The target is the archaeal ribonuclease VapC. Its binding site is a largely helical surface that mixes aromatic, polar and charged side chains, and the binder is a 69-residue helical minibinder.

Target sequence: MADIVVDTSTVVKWYIPEQHHEQARTLRDDFLNGKHDLCAPALMPFEAVNALNYSGHYDGERLREAANSLDNYGIELVSFGSVGPIAEITNAVDITAYDAAYVALAVERDATAYTADGNLLQDLDGSEYEDTVAHIQTY

Starting binder sequence: NVLSELKRLYFNAILDPGKEVSAPEGASPEARAAVEELRKAAEGVDEDTMDEYEEAAEKLREVIERESQ

Predicted structure:
């Protein structure tokens, strides 16, 4: 069963009807149907709650319930045993360590990371990591 | 299959409060009751009744968890 890495930009589109929302929910539905497993760096829920909080769509009890639902998906949250691989990617591609964590996880798991962040994809273009990450619109 | 559809109902209830739902074919009596409670709570849900709606969704989640074991 293939692993897929999801980043925060993809997960947030489950909750907010923005561009490519339908593809993000299809990936979610496939996970619920057992077509693949999902994983993400353990930082992902922190980023997701922060993004939902500042989106204008979630406040008070709605934000709390959205966060609880995110926990309830059962997405595998990965804590890295060492940060060396993250540092190598960060330096090699000149991206943030936070973005590099998603790339590093995808490399480790021989998985594809799906993102809605066009800037991340542009930064990875032409690098050895180019094929590790795909835009959610291609899902 | 039935379990996957129940999971989708739960997660969509959080995303789209108030949307009409119905139990999938083959759902257990307990799951049917939980979905019916959620359906009733969804009717006219607003800020004053959101807590009751969320409680109904949580009961559905608990049924799903028990049936997943």
């Amino acid at each position: 069963m293939a692993d897929i890495v999801v980043d925060t930009s993809t997960v947030v589109k489950w909750y907010i009807p923005e561009q490519h929302h339908e593809q993000a929910r299809t990936l979610r539905d496939d996970f619920l149907n057992g077509k693949h497993d999902l994983c993400a760096p353990a930082l992902m829920p922190f980023e997701a709650v922060n993004a939902l909080n500042y989106s204008g769509h979630y406040d008070g009890e709605r934000l709390r319930e959205a966060a609880n639902s995110l926990d309830n998906y059962g997405i595998e949250l990965v804590s890295f045993g060492s940060v060396g691989p993250i540092a190598e990617i960060t330096n090699a591609v000149d991206i943030t360590a936070y973005d590099a964590a998603y790339v590093a996880l995808a490399v480790e798991r021989d998985a594809t990371a799906y993102t809605a962040d066009g800037n991340l994809l542009q930064d990875l273009d032409g690098s050895e990591y180019e094929d590790t990450v795909a835009h959610i619109q291609t899902y | 299959n039935v379990l996957s559809e129940l999971k989708r109902l739960y997660f969509n209830a959080i995303l789209d409060p108030g949307k009409e739902v119905s139990a999938p074919e083959g759902a257990s009596p307990e799951a049917r009751a939980a979905v019916e409670e959620l359906r009733k709570a969804a009717e006219g849900v607003d800020e004053d009744t959101m807590d009751e709606y969320e409680e109904a969704a949580e009961k559905l989640r608990e049924v799903i968890e028990r049936e997943s074991q």

Binder helix 1 lies against target residues including Y15, R25, R28, L32, S69 and Y73, while helix 3 faces target E61, E65 and N72. All structures and binding effects here are computed, not measured. Each step is compared with the reference, the best design up to that point.

## Step 1: N12R

Q: How is binding affected by N12R?

A: Very negatively, by prediction. Binder N12, on helix 1, hydrogen-bonds to target R28, and the arginine variant cannot be placed reliably on the target. A long, positive side chain probably fits poorly beside a target arginine. The starting design remains the reference.

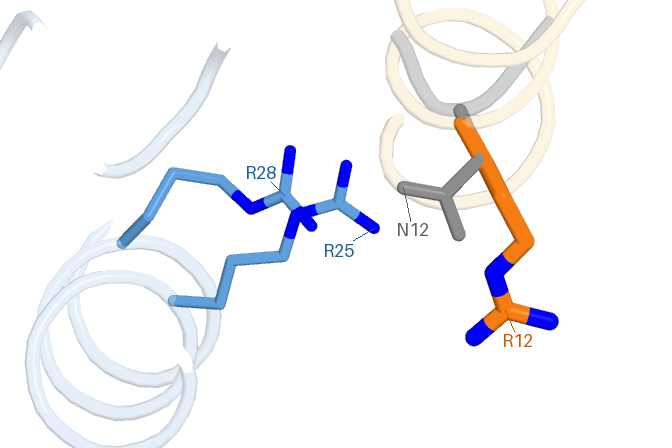
N12R laid onto the reference pose near target R25 and R28, with the old side chain gray, the new one orange and target residues blue. These views use one predicted model apiece and draw its polar contacts as dashes; the text counts only contacts that most of the models share.

## Step 2: N12Y

Q: Would one anticipate the N12Y variant to bind less well than the reference?

A: Yes, weaker binding is predicted. Tyrosine replaces the asparagine that bonds to target R28, and the binding geometry again becomes uncertain. Since tyrosine is neutral, size or hydrogen-bond geometry may matter here as well as charge. N12 stays.

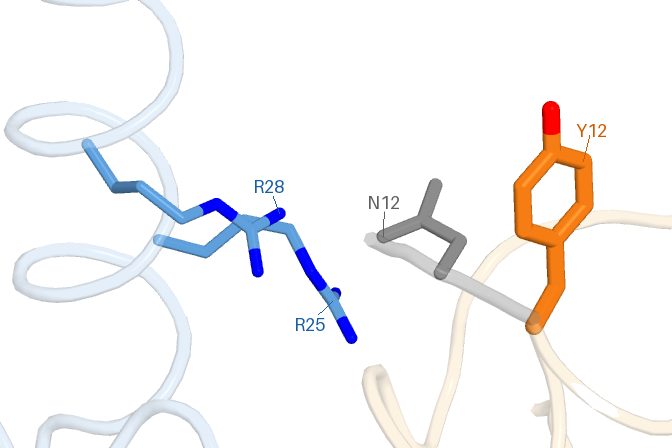
N12Y beside target R25 and R28.

## Step 3: R61K

Q: Is the R61K variant a stronger or weaker binder than the reference?

A: Neither; it is predicted to be about on par. Binder R61, on helix 3, rests against target N72, which lysine only grazes. Elsewhere, binder S4 gains packing with target N33, and binder R8 with target D29. Exchanging one flexible, positive side chain for another appears to matter little, and the mutation is not kept.

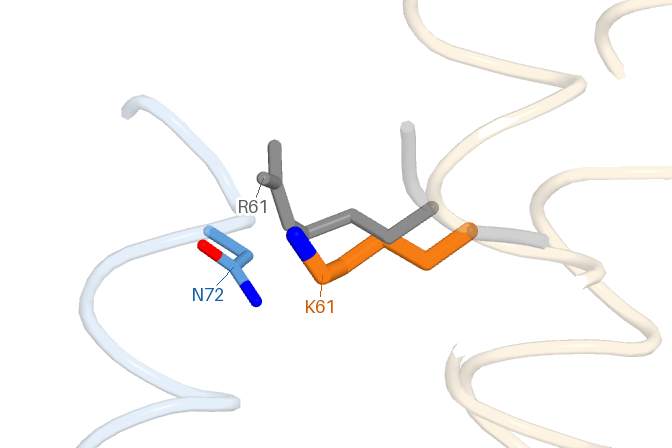
R61K beside target N72.

## Step 4: E54N/R61M

Q: Is the E54N/R61M variant worth pursuing for binding?

A: Yes, it is predicted to bind far better, and it becomes the reference. Binder E54 holds a negative charge near target E61 and E65. Asparagine removes that charge, stays against E65 and hydrogen-bonds to E61. Binder M61 lies against target N72, as the arginine does. Binder Y10 also gains contact with target S69, and binder E58 with the similarly charged target E65. Relief of repulsion at position 54 is plausible, but this step cannot divide the credit between the mutations.

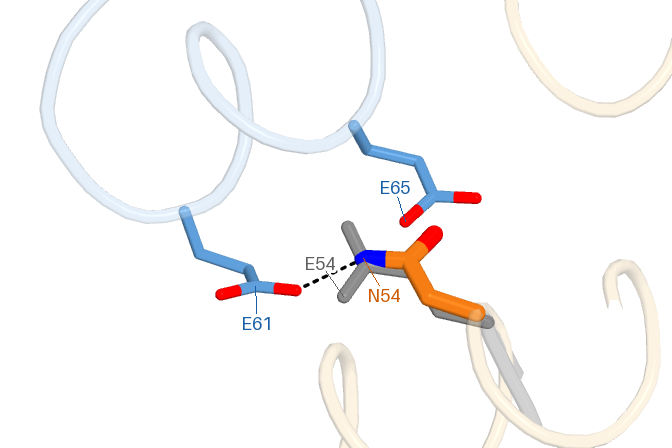
E54N beside target E61 and E65.

## Step 5: S4Q/D51K

Q: Is binding better after S4Q/D51K, or not?

A: Not better; predicted binding is essentially unchanged. The hydrogen bond from binder position 4 shifts from the backbone of target L32 to that of N33. On helix 3, K51 keeps contact with target E61 without aspartate's like charge, but the backbone of binder I14 loses its bond to target R62. Gains and losses may cancel, and neither mutation is kept.

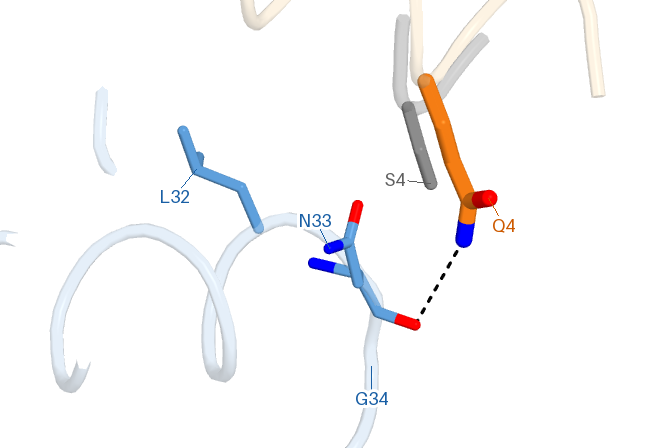
S4Q beside target L32, N33 and G34.

## Step 6: F11H/I14M

Q: Which tag fits F11H/I14M: better, worse or tie?

A: Worse, by a wide predicted margin. On helix 1, binder F11 nestles among target L32, S69, N72 and Y73, while binder I14 lies against target E65 and S69. The variant has no dependable bound arrangement. Disturbed packing is a likely cause, though either mutation could be responsible. Both are dropped.

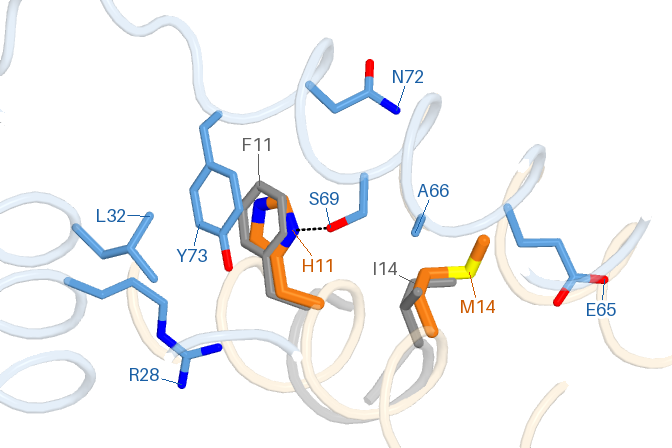
F11H/I14M among target R28, L32, E65, A66, S69, N72 and Y73.

## Step 7: F11K

Q: How is binding affected by F11K?

A: Negatively, in the prediction. The binder adopts a different pose, in which K11 forms a salt bridge with target E65. That charge pair apparently cannot replace the fit of a hydrophobic ring against target L32, Y73 and their neighbours. F11 stays.

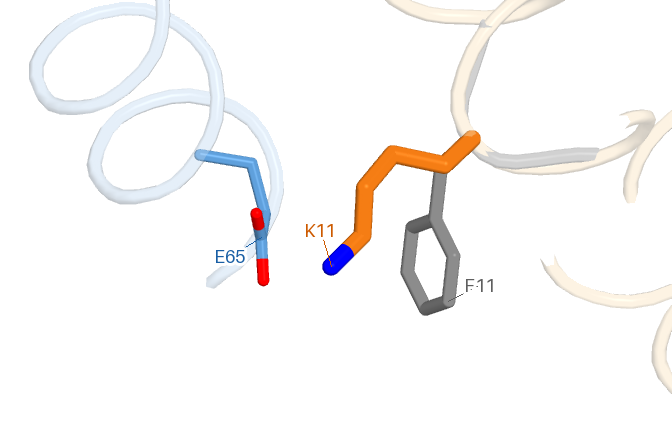
F11K near target E65, with the old binder laid onto the new pose.

## Step 8: D51V

Q: Would one anticipate the D51V variant to bind less well than the reference?

A: No, better binding is predicted, and this becomes the reference. Binder D51 puts a negative charge against target E61; valine keeps the contact without the charge. Less repulsion may be only part of the explanation, because lysine also removes the acid and gives no gain alongside S4Q. A compact, nonpolar side chain may suit this spot.

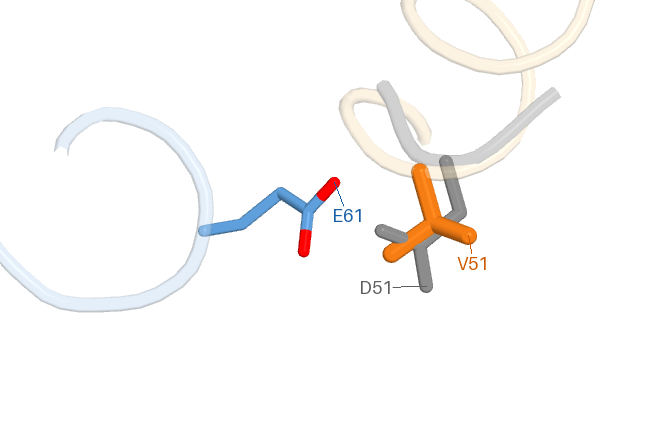
D51V beside target E61.

## Step 9: M61R

Q: Is the M61R variant a stronger or weaker binder than the reference?

A: Weaker, as modelled. Both side chains touch target N72, but with arginine restored, binder Y10 loses its packing with target S69, and binder E58 with target E65. This isolates a benefit of M61, perhaps because an uncharged side chain lets nearby residues settle against the target. Methionine is retained.

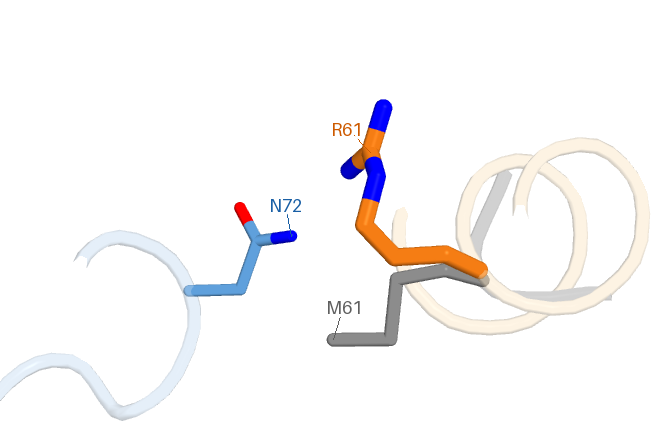
M61R beside target N72.

## Step 10: N54K

Q: Is the N54K variant worth pursuing for binding?

A: No, it is predicted to bind far worse. Lysine trades the hydrogen bond to target E61 for a salt bridge with target E65, and binder D16 pairs with target R25. However, the backbones of binder I14 and L15 lose their bonds to target R62, and I14 no longer rests on E65. The longer side chain may unseat the end of helix 1 despite its complementary charge. N54 stays.

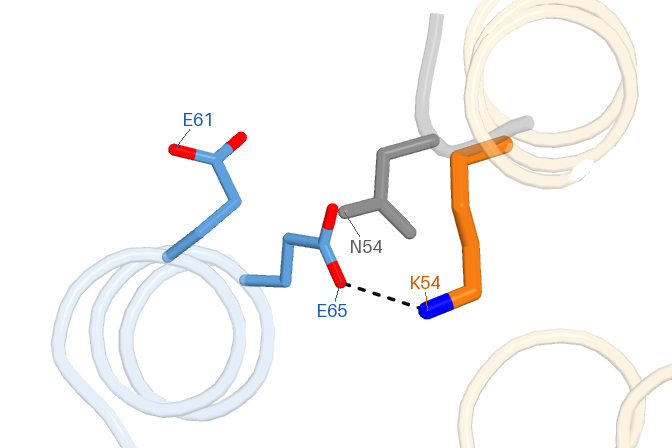
N54K beside target E61 and E65.

## Step 11: E58L

Q: Is binding better after E58L, or not?

A: Not better; it is computed to be far worse. Binder E58, on helix 3, sits near the negative target E65, but it also packs there and hydrogen-bonds to target N68. Leucine makes no lasting contact with the target. The glutamate's interactions seem to outweigh any repulsion, and it stays.

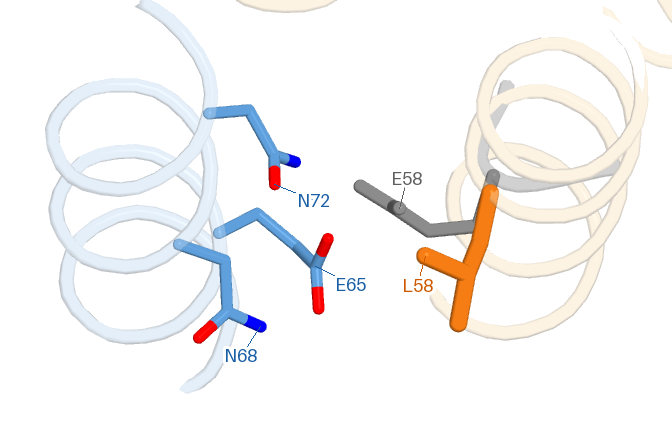
E58L near target E65, N68 and N72.

## Step 12: P17N

Q: Is P17N best tagged better, worse or tie?

A: Worse, by prediction. Binder P17, in the loop after helix 1, leans on target R62, which asparagine hardly reaches. The backbone bond from binder I14 to R62 also disappears, although binder D16 gains a salt bridge with target R25. Proline's rigid ring may hold this segment in a useful shape, and it is retained.

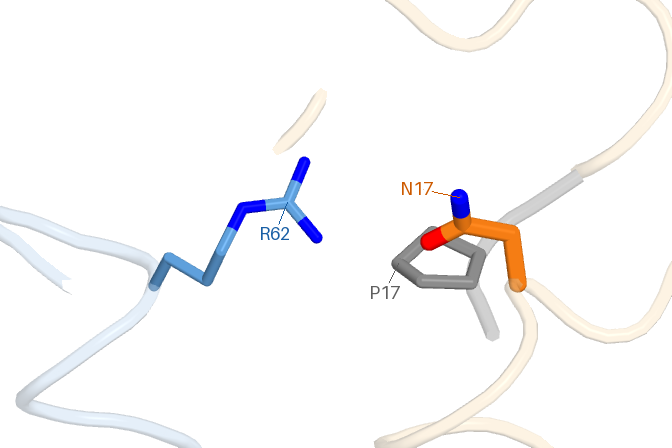
P17N beside target R62.

## Step 13: F11I/N12E

Q: How is binding affected by F11I/N12E?

A: Negatively, and the predicted loss is large. The mutations remove both the ring that meets target L32 and Y73 and the amide that bonds to target R28. Glutamate could in principle pair with R28, but no trustworthy pose emerges to support that. The two effects cannot be separated, and neither mutation is kept.

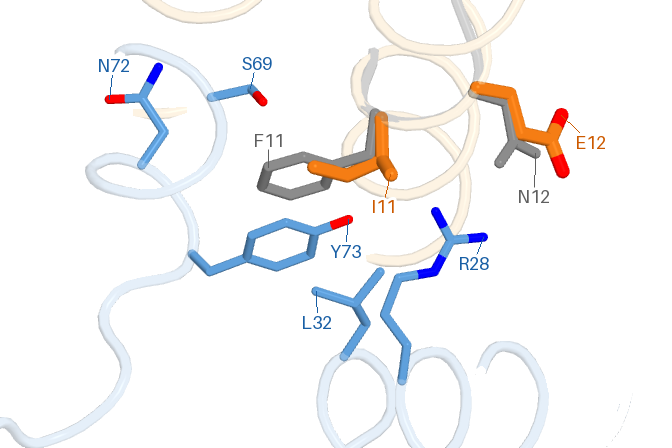
F11I/N12E laid onto the reference pose among target R28, L32, S69, N72 and Y73.

## Step 14: I14E/M50A

Q: Would one anticipate the I14E/M50A variant to bind less well than the reference?

A: Yes, much weaker binding is predicted. Binder I14 contacts target E65 and S69, and binder M50, on helix 3, lies across target E61 and R62. The variant's placement is uncertain. Glutamate might repel E65 and alanine might leave a gap, but neither effect is isolated. The reference stands.

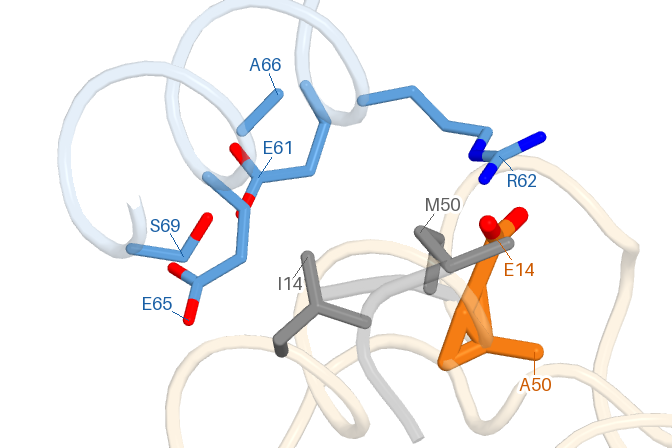
I14E/M50A laid onto the reference pose near target E61, R62, E65, A66 and S69.

## Step 15: L15A

Q: Is the L15A variant a stronger or weaker binder than the reference?

A: Much stronger, as computed, and it becomes the reference. At the end of helix 1, alanine preserves leucine's contact with target Y15 and its backbone bond to target R62. Binder S4 gains a hydrogen bond to target N33 and binder D16 a salt bridge with target R25, while binder R8 loses its bridge to target D29. Leucine may be too bulky here. The contacts alone do not explain so large a gain, since the D16 bridge also appears with N54K and P17N.

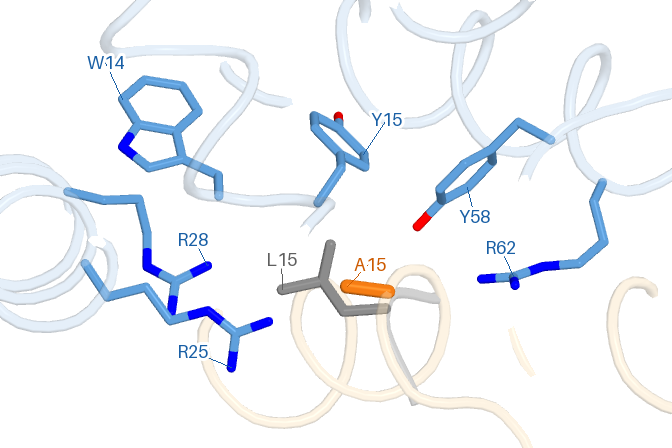
L15A among target W14, Y15, R25, R28, Y58 and R62.

## Step 16: Y10N

Q: Is the Y10N variant worth pursuing for binding?

A: No, its modelled binding is far worse. Binder Y10, on helix 1, lies against target S69 and hydrogen-bonds to target N72; asparagine holds no consistent contact. Binder F11 also loses contact with S69, and binder I14 and E58 lose their bonds to target R62 and N68, respectively. A new salt bridge from E58 to target R64 does not compensate. The tyrosine appears to support both contacting helices, and it stays.

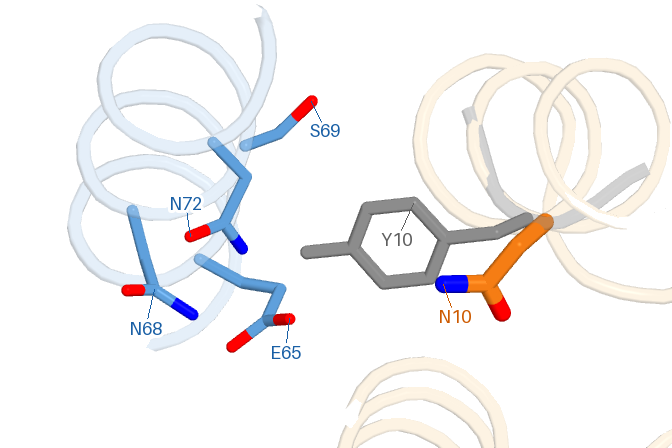
Y10N near target E65, N68, S69 and N72.

## Step 17: I14M

Q: Is binding better after I14M, or not?

A: No, the prediction is far worse. Methionine still touches target S69 but lacks isoleucine's packing with target E65 and backbone bond to target R62. Binder M50 and E58 also lose their packing with R62 and E65, respectively. Both residues are hydrophobic, so isoleucine's branched shape probably matters, and it is retained. This also cautions against blaming step 6 on F11H alone.

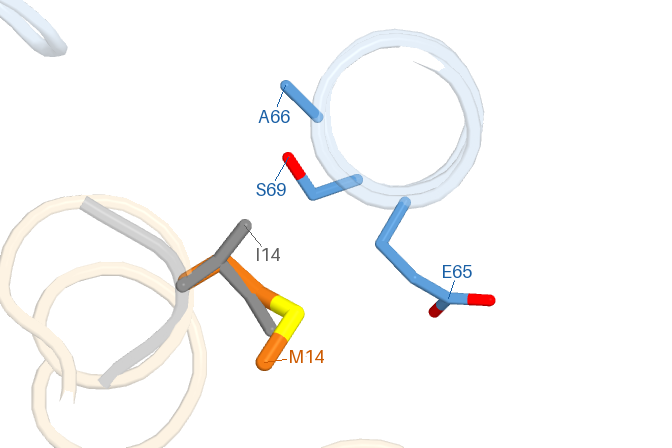
I14M beside target E65, A66 and S69.

## Step 18: E58L with A15 in place

Q: On the reference that now carries A15, which tag fits E58L: better, worse or tie?

A: Worse, according to the prediction. Leucine only brushes target N68, giving up glutamate's hydrogen bond there and its packing with target E65. The loss is smaller than in step 11, but both backgrounds suggest that the polar contact is useful. E58 stays.

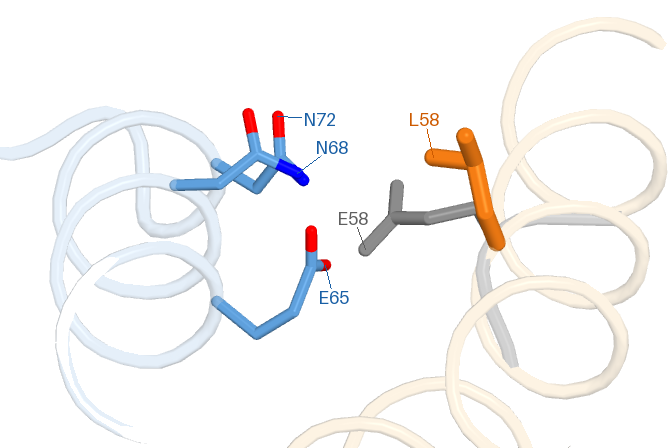
E58L beside target E65, N68 and N72.

## The best design and what the target wants

The best predicted binder is the step 15 design, L15A/D51V/E54N/R61M relative to the start. It is computed to bind far better than the starting design, and its interface is modelled with confidence.

Final binder sequence: NVLSELKRLYFNAIADPGKEVSAPEGASPEARAAVEELRKAAEGVDEDTMVEYNEAAEKLMEVIERESQ

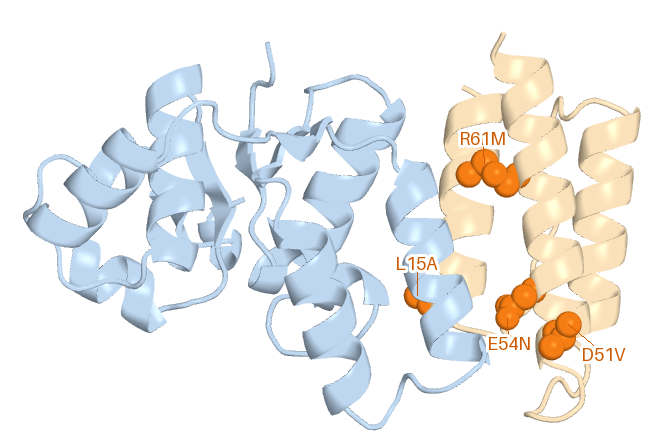
The whole final complex, with the target pale blue, the binder pale orange and the side chains that differ from the start as orange spheres.

On binder helix 1, the predictions favor tyrosine at 10 to reach target S69 and N72, phenylalanine at 11 against target L32 and Y73, and branched isoleucine at 14 against target E65 and S69. They favor a small amide at 12, bonding to target R25 and R28, and alanine over leucine at 15. Target R62 is held by the backbones of binder I14 and A15 and the side chains of binder P17 and M50, and several poorer variants disturb this arrangement.

On helix 3, the predictions favor uncharged residues near the acidic target E61: valine at 51 and asparagine at 54. Methionine is preferred to arginine at binder position 61, facing target N72. Glutamate remains useful at 58, where it bonds to target N68.

The predictions argue against large side chains at 12, replacing the rings at 10, 11 or 17, methionine at 14 and leucine at 58. They also argue against choosing by charge alone: lysines at 11 and 54 each form a salt bridge with target E65, yet both weaken predicted binding.